# Designing a minibinder against a Pseudidiomarina DUF192 domain-containing protein

Target sequence: MKQGRFILYHNNHCLWNDVLVMESFPQRLLGMLHQSGIPRQRAYWFPRCSAIHSWGMRFAIDVVGLNKQQQIVAVHRNIQPGRVIHIPAAASVIECEAGYPLPLESWQGFNLQFIQKEVTYG

Starting binder sequence: LAEYYARLLVERFEELRRLYEEFEEEEDPEMDFVRNLFDQAEDFVDYVLNGNGDYGIRSEEQLIAVMRYVIMVIEKLIEILRRRQ

Modelled complex:
Amino acid sequence: MKQGRFILYHNNHCLWNDVLVMESFPQRLLGMLHQSGIPRQRAYWFPRCSAIHSWGMRFAIDVVGLNKQQQIVAVHRNIQPGRVIHIPAAASVIECEAGYPLPLESWQGFNLQFIQKEVTYG
Amino acid sequence: LAEYYARLLVERFEELRRLYEEFEEEEDPEMDFVRNLFDQAEDFVDYVLNGNGDYGIRSEEQLIAVMRYVIMVIEKLIEILRRRQ
């Protein structure tokens, strides 16, 4: 499973330092077991996705849609459990803490860059 | 208890598959969503039956929790497909 961080390209500001690249919804559930919410620095990135579901979740999430150029094209806040959200302009989707404290909406159109964490021994 | 949920998982997935085949070739946002989740459910069923793939499941408790979750998603997909008929 790939891991890394997302930054705003133009100024290198880090939005999430602990991004997990998700290939499937069963992996998402396993990562969220025993949690009461997504930690602030954690995000789940689905790189080939234009919709999300919150079926079976026990907490709300914030959702960011990215286009093929990884520009922010949609922000959906406080998505409650049991929902499906389609984001037609998105090529990928990020899920993060509900009430994420930074002004994601003001950054629509901005490029994010994923920086993969290199797996190394310490 | 894990055996019970594994049998239920397979049964419900096969019902989903039968419905899914009717719509498999349709191209619209809803079917793109359904197709994506169908493929992921199929991969998980293969994992449960044949051990293919790796989900990081390390206990019977975790396996049951994930199987129950995947069954719930399968039921939601069945609901979507039945409405399209």
């Amino acid at each position: 499973m790939k891991q890394g961080r997302f930054i705003l390209y133009h100024n290198n500001h880090c939005l999430w330092n602990d991004v997990l690249v998700m290939e499937s919804f069963p992996q998402r559930l396993l990562g969220m077991l025993h949690q009461s919410g997504i930690p602030r620095q954690r995000a789940y990135w689905f790189p080939r996705c234009s919709a999300i579901h919150s079926w079976g979740m026990r907490f709300a999430i914030d959702v960011v849609g990215l286009n093929k150029q990884q520009q922010i094209v949609a922000v959906h806040r406080n998505i409650q459990p049991g929902r499906v959200i389609h984001i037609p302009a998105a090529a990928s989707v990020i899920e993060c803490e509900a009430g994420y404290p930074l002004p994601l909406e003001s950054w629509q159109g901005f490029n994010l860059q994923f920086i993969q964490k290199e797996v190394t021994y310490g | 208890l894990a055996e019970y949920y594994a049998r239920l998982l397979v049964e419900r997935f096969e019902e989903l598959r039968r419905l899914y085949e009717e719509f498999e070739e349709e191209e619209d946002p809803e079917m793109d969503f359904v197709r994506n989740l169908f493929d992921q459910a199929e991969d998980f069923v293969d994992y449960v039956l044949n051990g293919n793939g790796d989900y990081g499941i390390r206990s019977e408790e975790q396996l049951i929790a994930v199987m129950r979750y995947v069954i719930m998603v399968i039921e939601k997909l069945i609901e979507i497909l039945r409405r399209r008929q």

All structures and outcomes here are computed predictions, and none comes from a laboratory measurement.

## 1. Binder positions 62 and 65

Q: In the binder's third helix, Gln62 rests against target Leu30, while Ala65 grazes target Leu29 and Leu33. What does Gln62Thr + Ala65Glu do?

A: It is predicted to improve binding and becomes the baseline. Thr62 only brushes the target, but Glu65 settles against Leu33. Binder Ile57 and Val66 now meet Leu30, and Ala41 meets target Phe25, though Val66 leaves target Pro26. Fuller coverage of this hydrophobic surface may explain the gain, which neither substitution can claim alone.

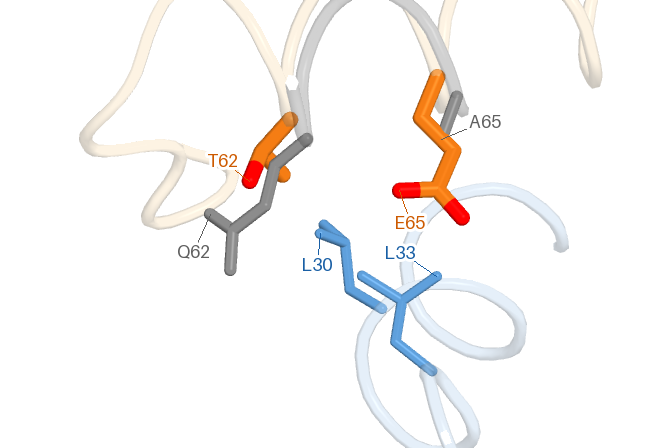
Gln62Thr + Ala65Glu beside target Leu30 and Leu33, with old side chains gray, new ones orange and target residues blue. Here and below, any dashes link polar atoms that lie close in one sampled model; the text counts only contacts that most of the models share.

## 2. Binder positions 37 and 40

Q: In the second helix, Leu37 contacts target Phe25, His53 and Trp55. Gln40 touches target Ser24 and Phe25, hydrogen-bonding to the latter's backbone. How does Leu37Ser + Gln40Asp fare?

A: Predicted binding is greatly reduced, so the baseline stays. Ser37 makes no lasting contact, and binder Ala41, Phe44 and Ile57 lose theirs. Asp40 forms a salt bridge with target Arg28, which apparently cannot make up for the lost packing.

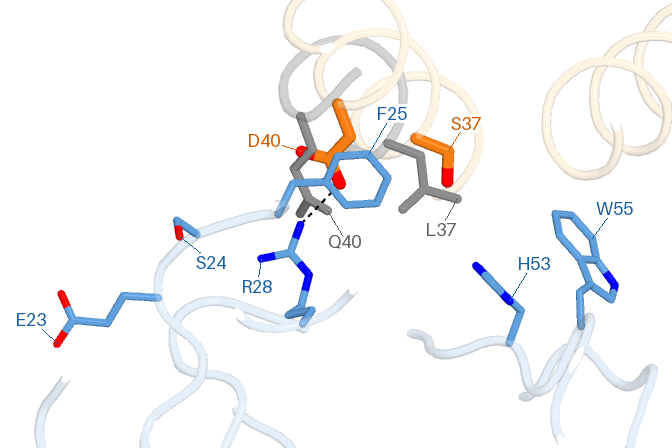
Leu37Ser + Gln40Asp near target Phe25, Arg28, His53 and Trp55.

## 3. Binder position 40

Q: Gln40 lies against target Ser24 and Phe25, with a hydrogen bond to the Phe25 backbone. What happens with Gln40Glu?

A: Predicted binding is essentially unchanged, and Gln40 remains. The similarly shaped glutamate keeps the same contacts, probably because it too can accept a hydrogen bond.

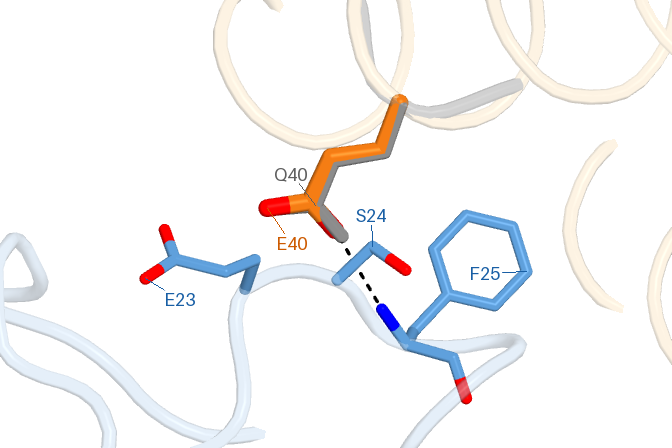
Gln40Glu beside target Glu23, Ser24 and Phe25.

## 4. Binder position 33

Q: Phe33, in the second helix, spans target Ala51, His53, Trp55, Val84 and His86. What is the effect of Phe33Ser?

A: It is predicted to impair binding severely and is dropped. Ser33 only skims Ala51 and His86, and binder Leu37 loses His53. Serine is likely too small to cover this broad patch.

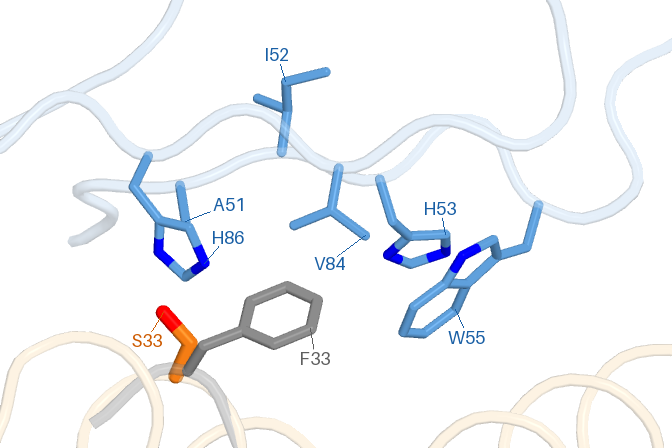
Phe33Ser facing target Ala51, His53, Trp55, Val84 and His86.

## 5. Binder position 69

Q: Tyr69, in the third helix, touches target Phe25 and Leu29 and hydrogen-bonds to the backbone of target Trp55. What follows from Tyr69Leu?

A: Predicted binding is improved, making this the baseline. Leu69 keeps only Leu29, while binder Leu37 loses Trp55 and Val66 loses Leu29. The contacts do not explain the gain, although a smaller nonpolar side chain may fit more easily.

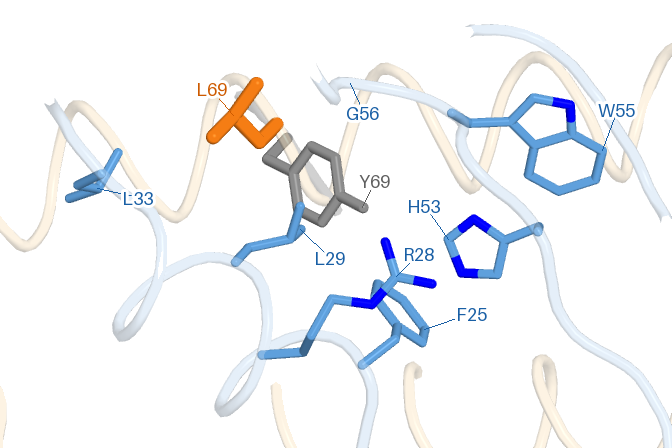
Tyr69Leu among target Phe25, Leu29 and Trp55.

## 6. Binder positions 65 and 76

Q: Glu65 rests on target Leu33 and now hydrogen-bonds to target His34. Farther along the third helix, Lys76 lies against target Trp55. How does Glu65Met + Lys76Glu perform?

A: Predicted binding is sharply reduced, and the design is discarded. No reliable bound arrangement emerges. Methionine cannot replicate glutamate's hydrogen bond, and position 76 reverses its charge, so either substitution could be responsible.

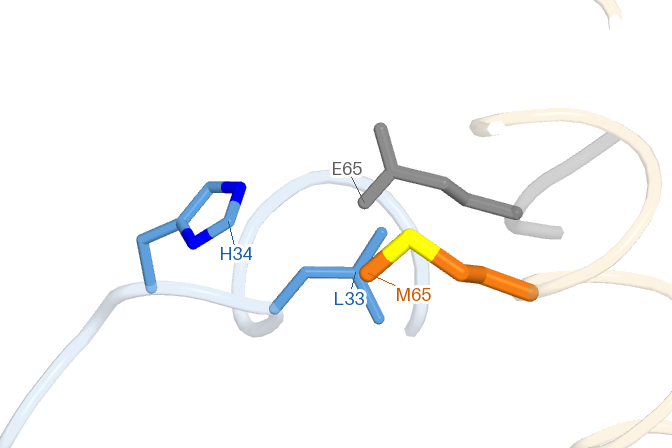
Glu65Met beside target Leu33 and His34.

## 7. Binder position 29

Q: Pro29, in the second helix, makes only glancing contact with target His86. What does Pro29Phe bring?

A: Predicted binding stays about level, so Pro29 is retained. The new ring reaches target Ala51 and His86, but binder Phe33 loses His86. One contact may simply replace another.

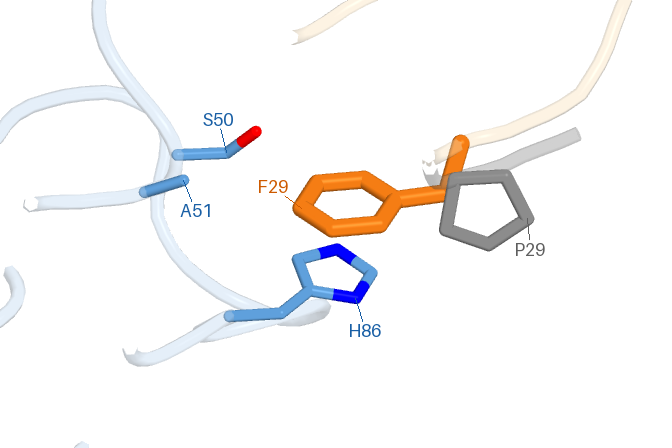
Pro29Phe near target Ser50, Ala51 and His86.

## 8. Binder positions 2 and 65

Q: Ala2, in the first helix, has no stable target contact, while Glu65 engages target Leu33 and His34. What comes of Ala2Val + Glu65Ala?

A: The pair is predicted to impair binding and is not kept. Val2 remains off the interface, and Ala65 touches Leu33 without bonding to His34. That missing hydrogen bond is the likelier cause, though an indirect effect of Val2 remains possible.

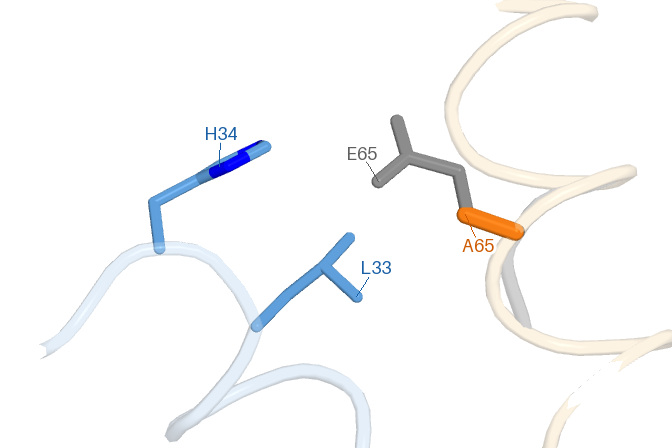
Glu65Ala beside target Leu33 and His34.

## 9. Binder position 33

Q: Phe33 covers the target patch around Ala51, His53, Trp55, Val84 and His86. How does Phe33Glu compare?

A: Predicted binding is reduced, and phenylalanine stays. Glu33 contacts only Ala51. Like serine, it lacks the flat, nonpolar face that this patch seems to prefer.

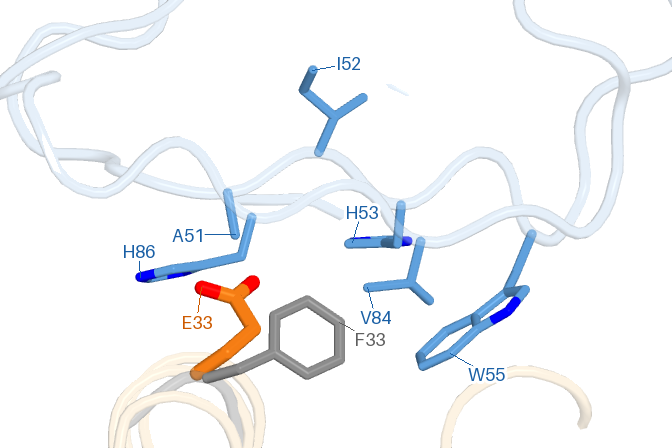
Phe33Glu facing target Ala51, His53, Trp55, Val84 and His86.

## 10. Binder position 36

Q: Asn36, in the second helix, has no persistent contact with the target. What does Asn36Arg do?

A: This substitution is predicted to improve binding and joins the baseline. Arg36 lies against target Cys49, and binder Gln40 gains a hydrogen bond to the backbone of target Glu23. No salt bridge appears, so arginine's reach may matter more than its charge.

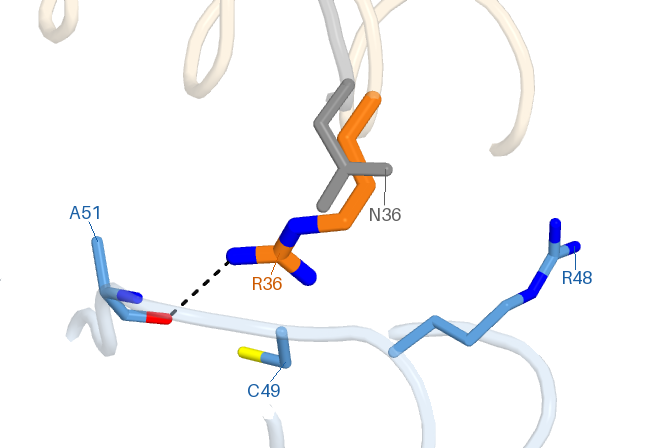
Asn36Arg near target Arg48, Cys49 and Ala51.

## 11. Binder positions 29 and 70

Q: Pro29 grazes target His86, and Val70, in the third helix, sits against target Phe25 and Pro26. What is the result of Pro29Gln + Val70Ile?

A: Predicted binding is reduced, leaving the baseline in place. Gln29 rests on His86 and Ile70 keeps valine's partners, but binder Gln40 loses its bond to target Glu23. The bulkier isoleucine might nudge the helices, though the two effects cannot be separated.

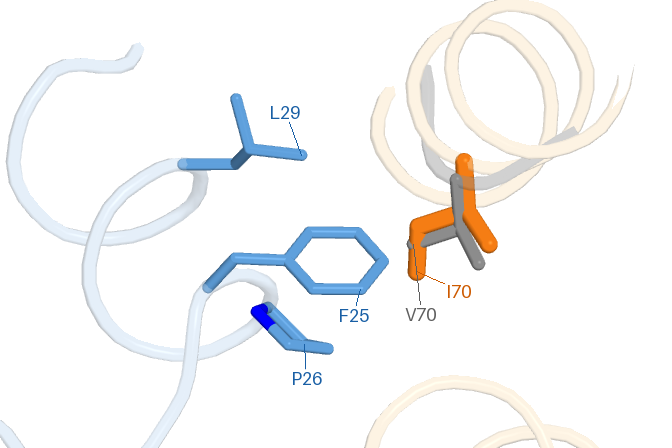
Val70Ile beside target Phe25, Pro26 and Leu29.

## 12. Binder position 40

Q: Gln40 touches target Ser24 and Phe25 and bonds to the backbones of target Glu23 and Phe25. What does Gln40Asp do alone?

A: Predicted binding is about the same, and Gln40 stays. Asp40 gives up the Glu23 bond but preserves the rest, suggesting that the Phe25 bond matters more. This also points to Leu37Ser as the main problem in design 2, although the baseline has since changed.

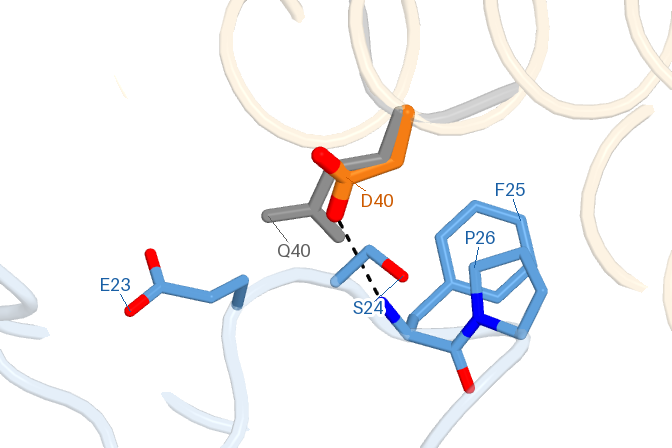
Gln40Asp beside target Glu23, Ser24, Phe25 and Pro26.

## 13. Binder positions 44 and 76

Q: Phe44, in the second helix, leans on target Pro26, and Lys76 on target Trp55. How does Phe44Glu + Lys76Val turn out?

A: It is predicted to impair binding greatly and is set aside. The complex cannot be modelled with confidence. Losing an aromatic ring against proline, or lysine's long chain against tryptophan, could each be costly. Design 6 also replaces Lys76, but neither design isolates it.

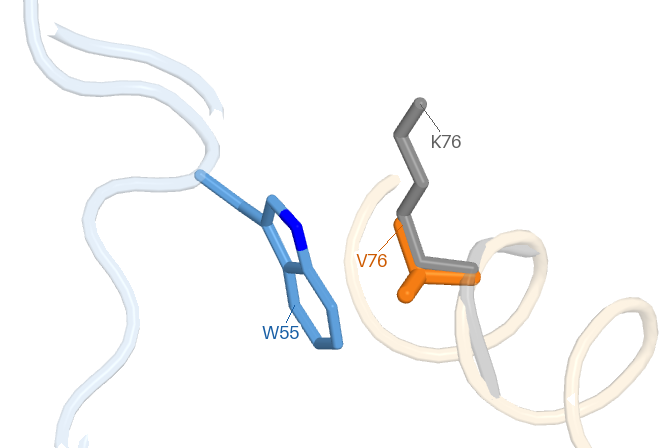
Lys76Val beside target Trp55, with the variant laid onto the earlier design's pose.

## 14. Binder positions 3 and 66

Q: Glu3, in the first helix, makes no regular target contact, while Val66, in the third, touches target Leu30. What about Glu3Ala + Val66Met?

A: Predicted binding is effectively unchanged, and neither substitution is carried forward. Ala3 stays off the interface. Met66 reaches target Pro26, Leu29 and Leu30, and binder Leu37 regains target Trp55. The extra packing may be offset by the cost of holding flexible methionine still.

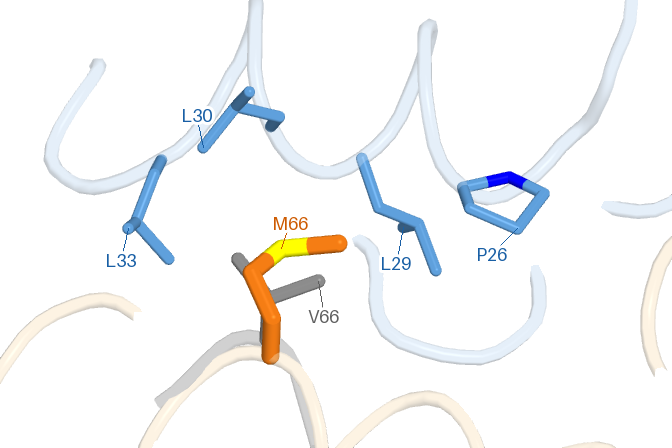
Val66Met among target Pro26, Leu29, Leu30 and Leu33.

## 15. Binder position 33

Q: Phe33 lies across target Ala51, His53, Trp55, Val84 and His86. What happens when Phe33Tyr adds a hydroxyl?

A: Predicted binding is reduced, so Phe33 remains. Tyr33 gains target Ile52 and a hydrogen bond to the His53 backbone, but loses Trp55, which binder Leu37 picks up. The hydroxyl may shift the ring from its preferred seat, consistent with a patch that favors an entirely nonpolar side chain.

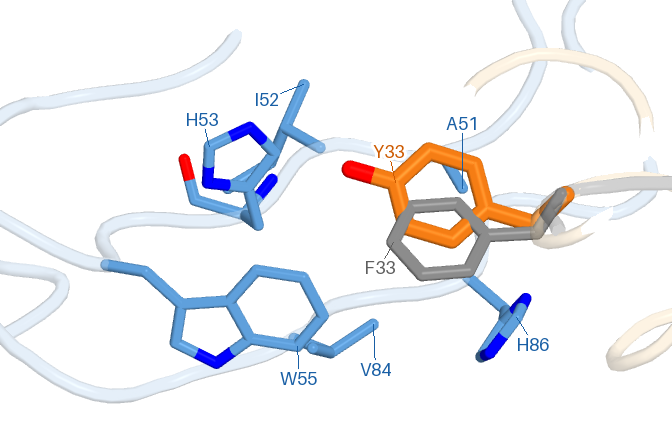
Phe33Tyr facing target Ala51, Ile52, His53, Trp55, Val84 and His86.

## 16. Binder position 55

Q: Tyr55, in a binder loop, rests on target Pro26 and Gln27. What is the effect of Tyr55Glu?

A: Predicted binding is much reduced, and the baseline holds. Glu55 keeps only Pro26. A few contacts form elsewhere, but binder Leu37 loses target Phe25, and Gln40 loses target Glu23 and Ser24. The tyrosine ring probably helps position the binder along this stretch.

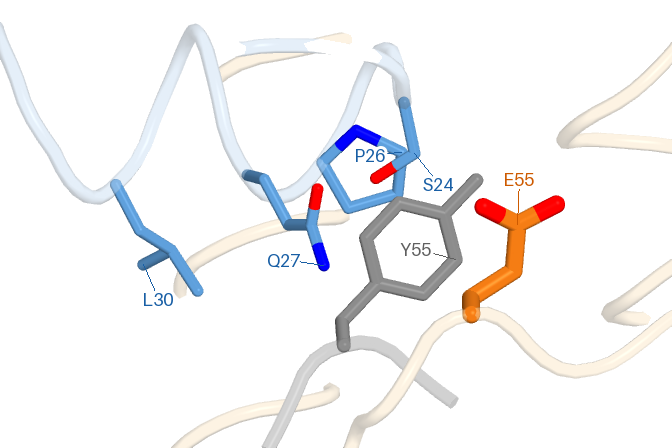
Tyr55Glu near target Ser24, Pro26, Gln27 and Leu30.

## 17. Binder position 40

Q: Gln40 contacts target Ser24 and the backbones of target Glu23 and Phe25. How does Gln40Leu fare?

A: It is predicted to impair binding severely and is not adopted. The prediction yields no dependable placement of the binder. Glutamine, glutamate and aspartate can each hydrogen-bond to the Phe25 backbone, whereas leucine's side chain cannot, which likely explains the difference.

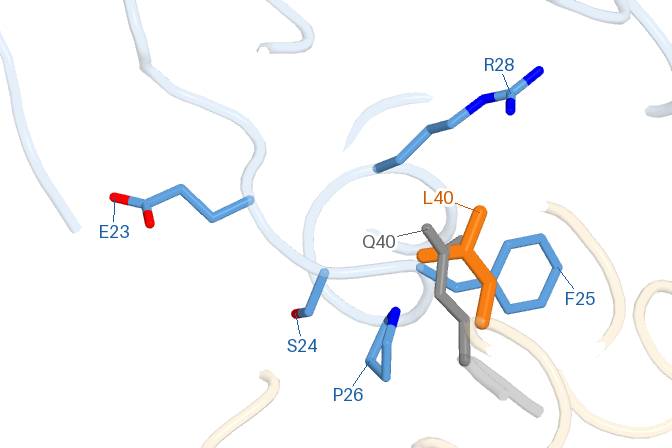
Gln40Leu beside target Glu23, Ser24, Phe25, Pro26 and Arg28.

## The best design and what this target favors

Design 10 is the best overall, carrying Asn36Arg + Gln62Thr + Ala65Glu + Tyr69Leu. Its interface is modelled with confidence, and its predicted binding is greatly improved over the start.

Final binder sequence: LAEYYARLLVERFEELRRLYEEFEEEEDPEMDFVRRLFDQAEDFVDYVLNGNGDYGIRSEETLIEVMRLVIMVIEKLIEILRRRQ

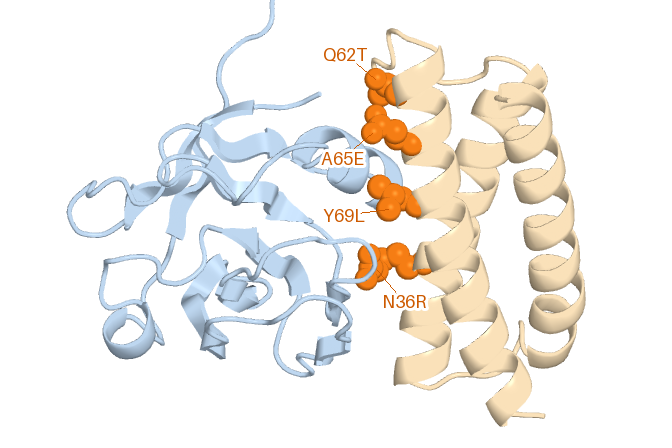
The final complex, with the target pale blue, the binder pale orange and side chains that differ from the start as orange spheres.

The predictions favor a largely hydrophobic interface. Binder position 33 prefers phenylalanine over the target's Ala51, His53, Trp55, Val84 and His86, and position 55 prefers tyrosine to glutamate against target Pro26 and Gln27. Binder Leu37 appears important against target Phe25 and His53, while leucine outperforms tyrosine at position 69, beside target Leu29. Binder Phe44 on target Pro26 and Lys76 on target Trp55 seem worth keeping, though neither is changed alone. Binder Met72, Val73, Leu77 and Ile80 also pack around Trp55 but are untested.

Polar side chains are favored at a few sites. Binder position 40 needs a hydrogen-bond acceptor for the target's Phe25 backbone, position 36 benefits from arginine reaching target Cys49, and position 65 seems to suit glutamate beside target His34.

The predictions argue against serine, glutamate or even tyrosine at binder position 33, glutamate at 55 and leucine at 40. They also discourage adding bulk merely to make more contacts, since the designs with phenylalanine at 29 or methionine at 66 bring no predicted gain.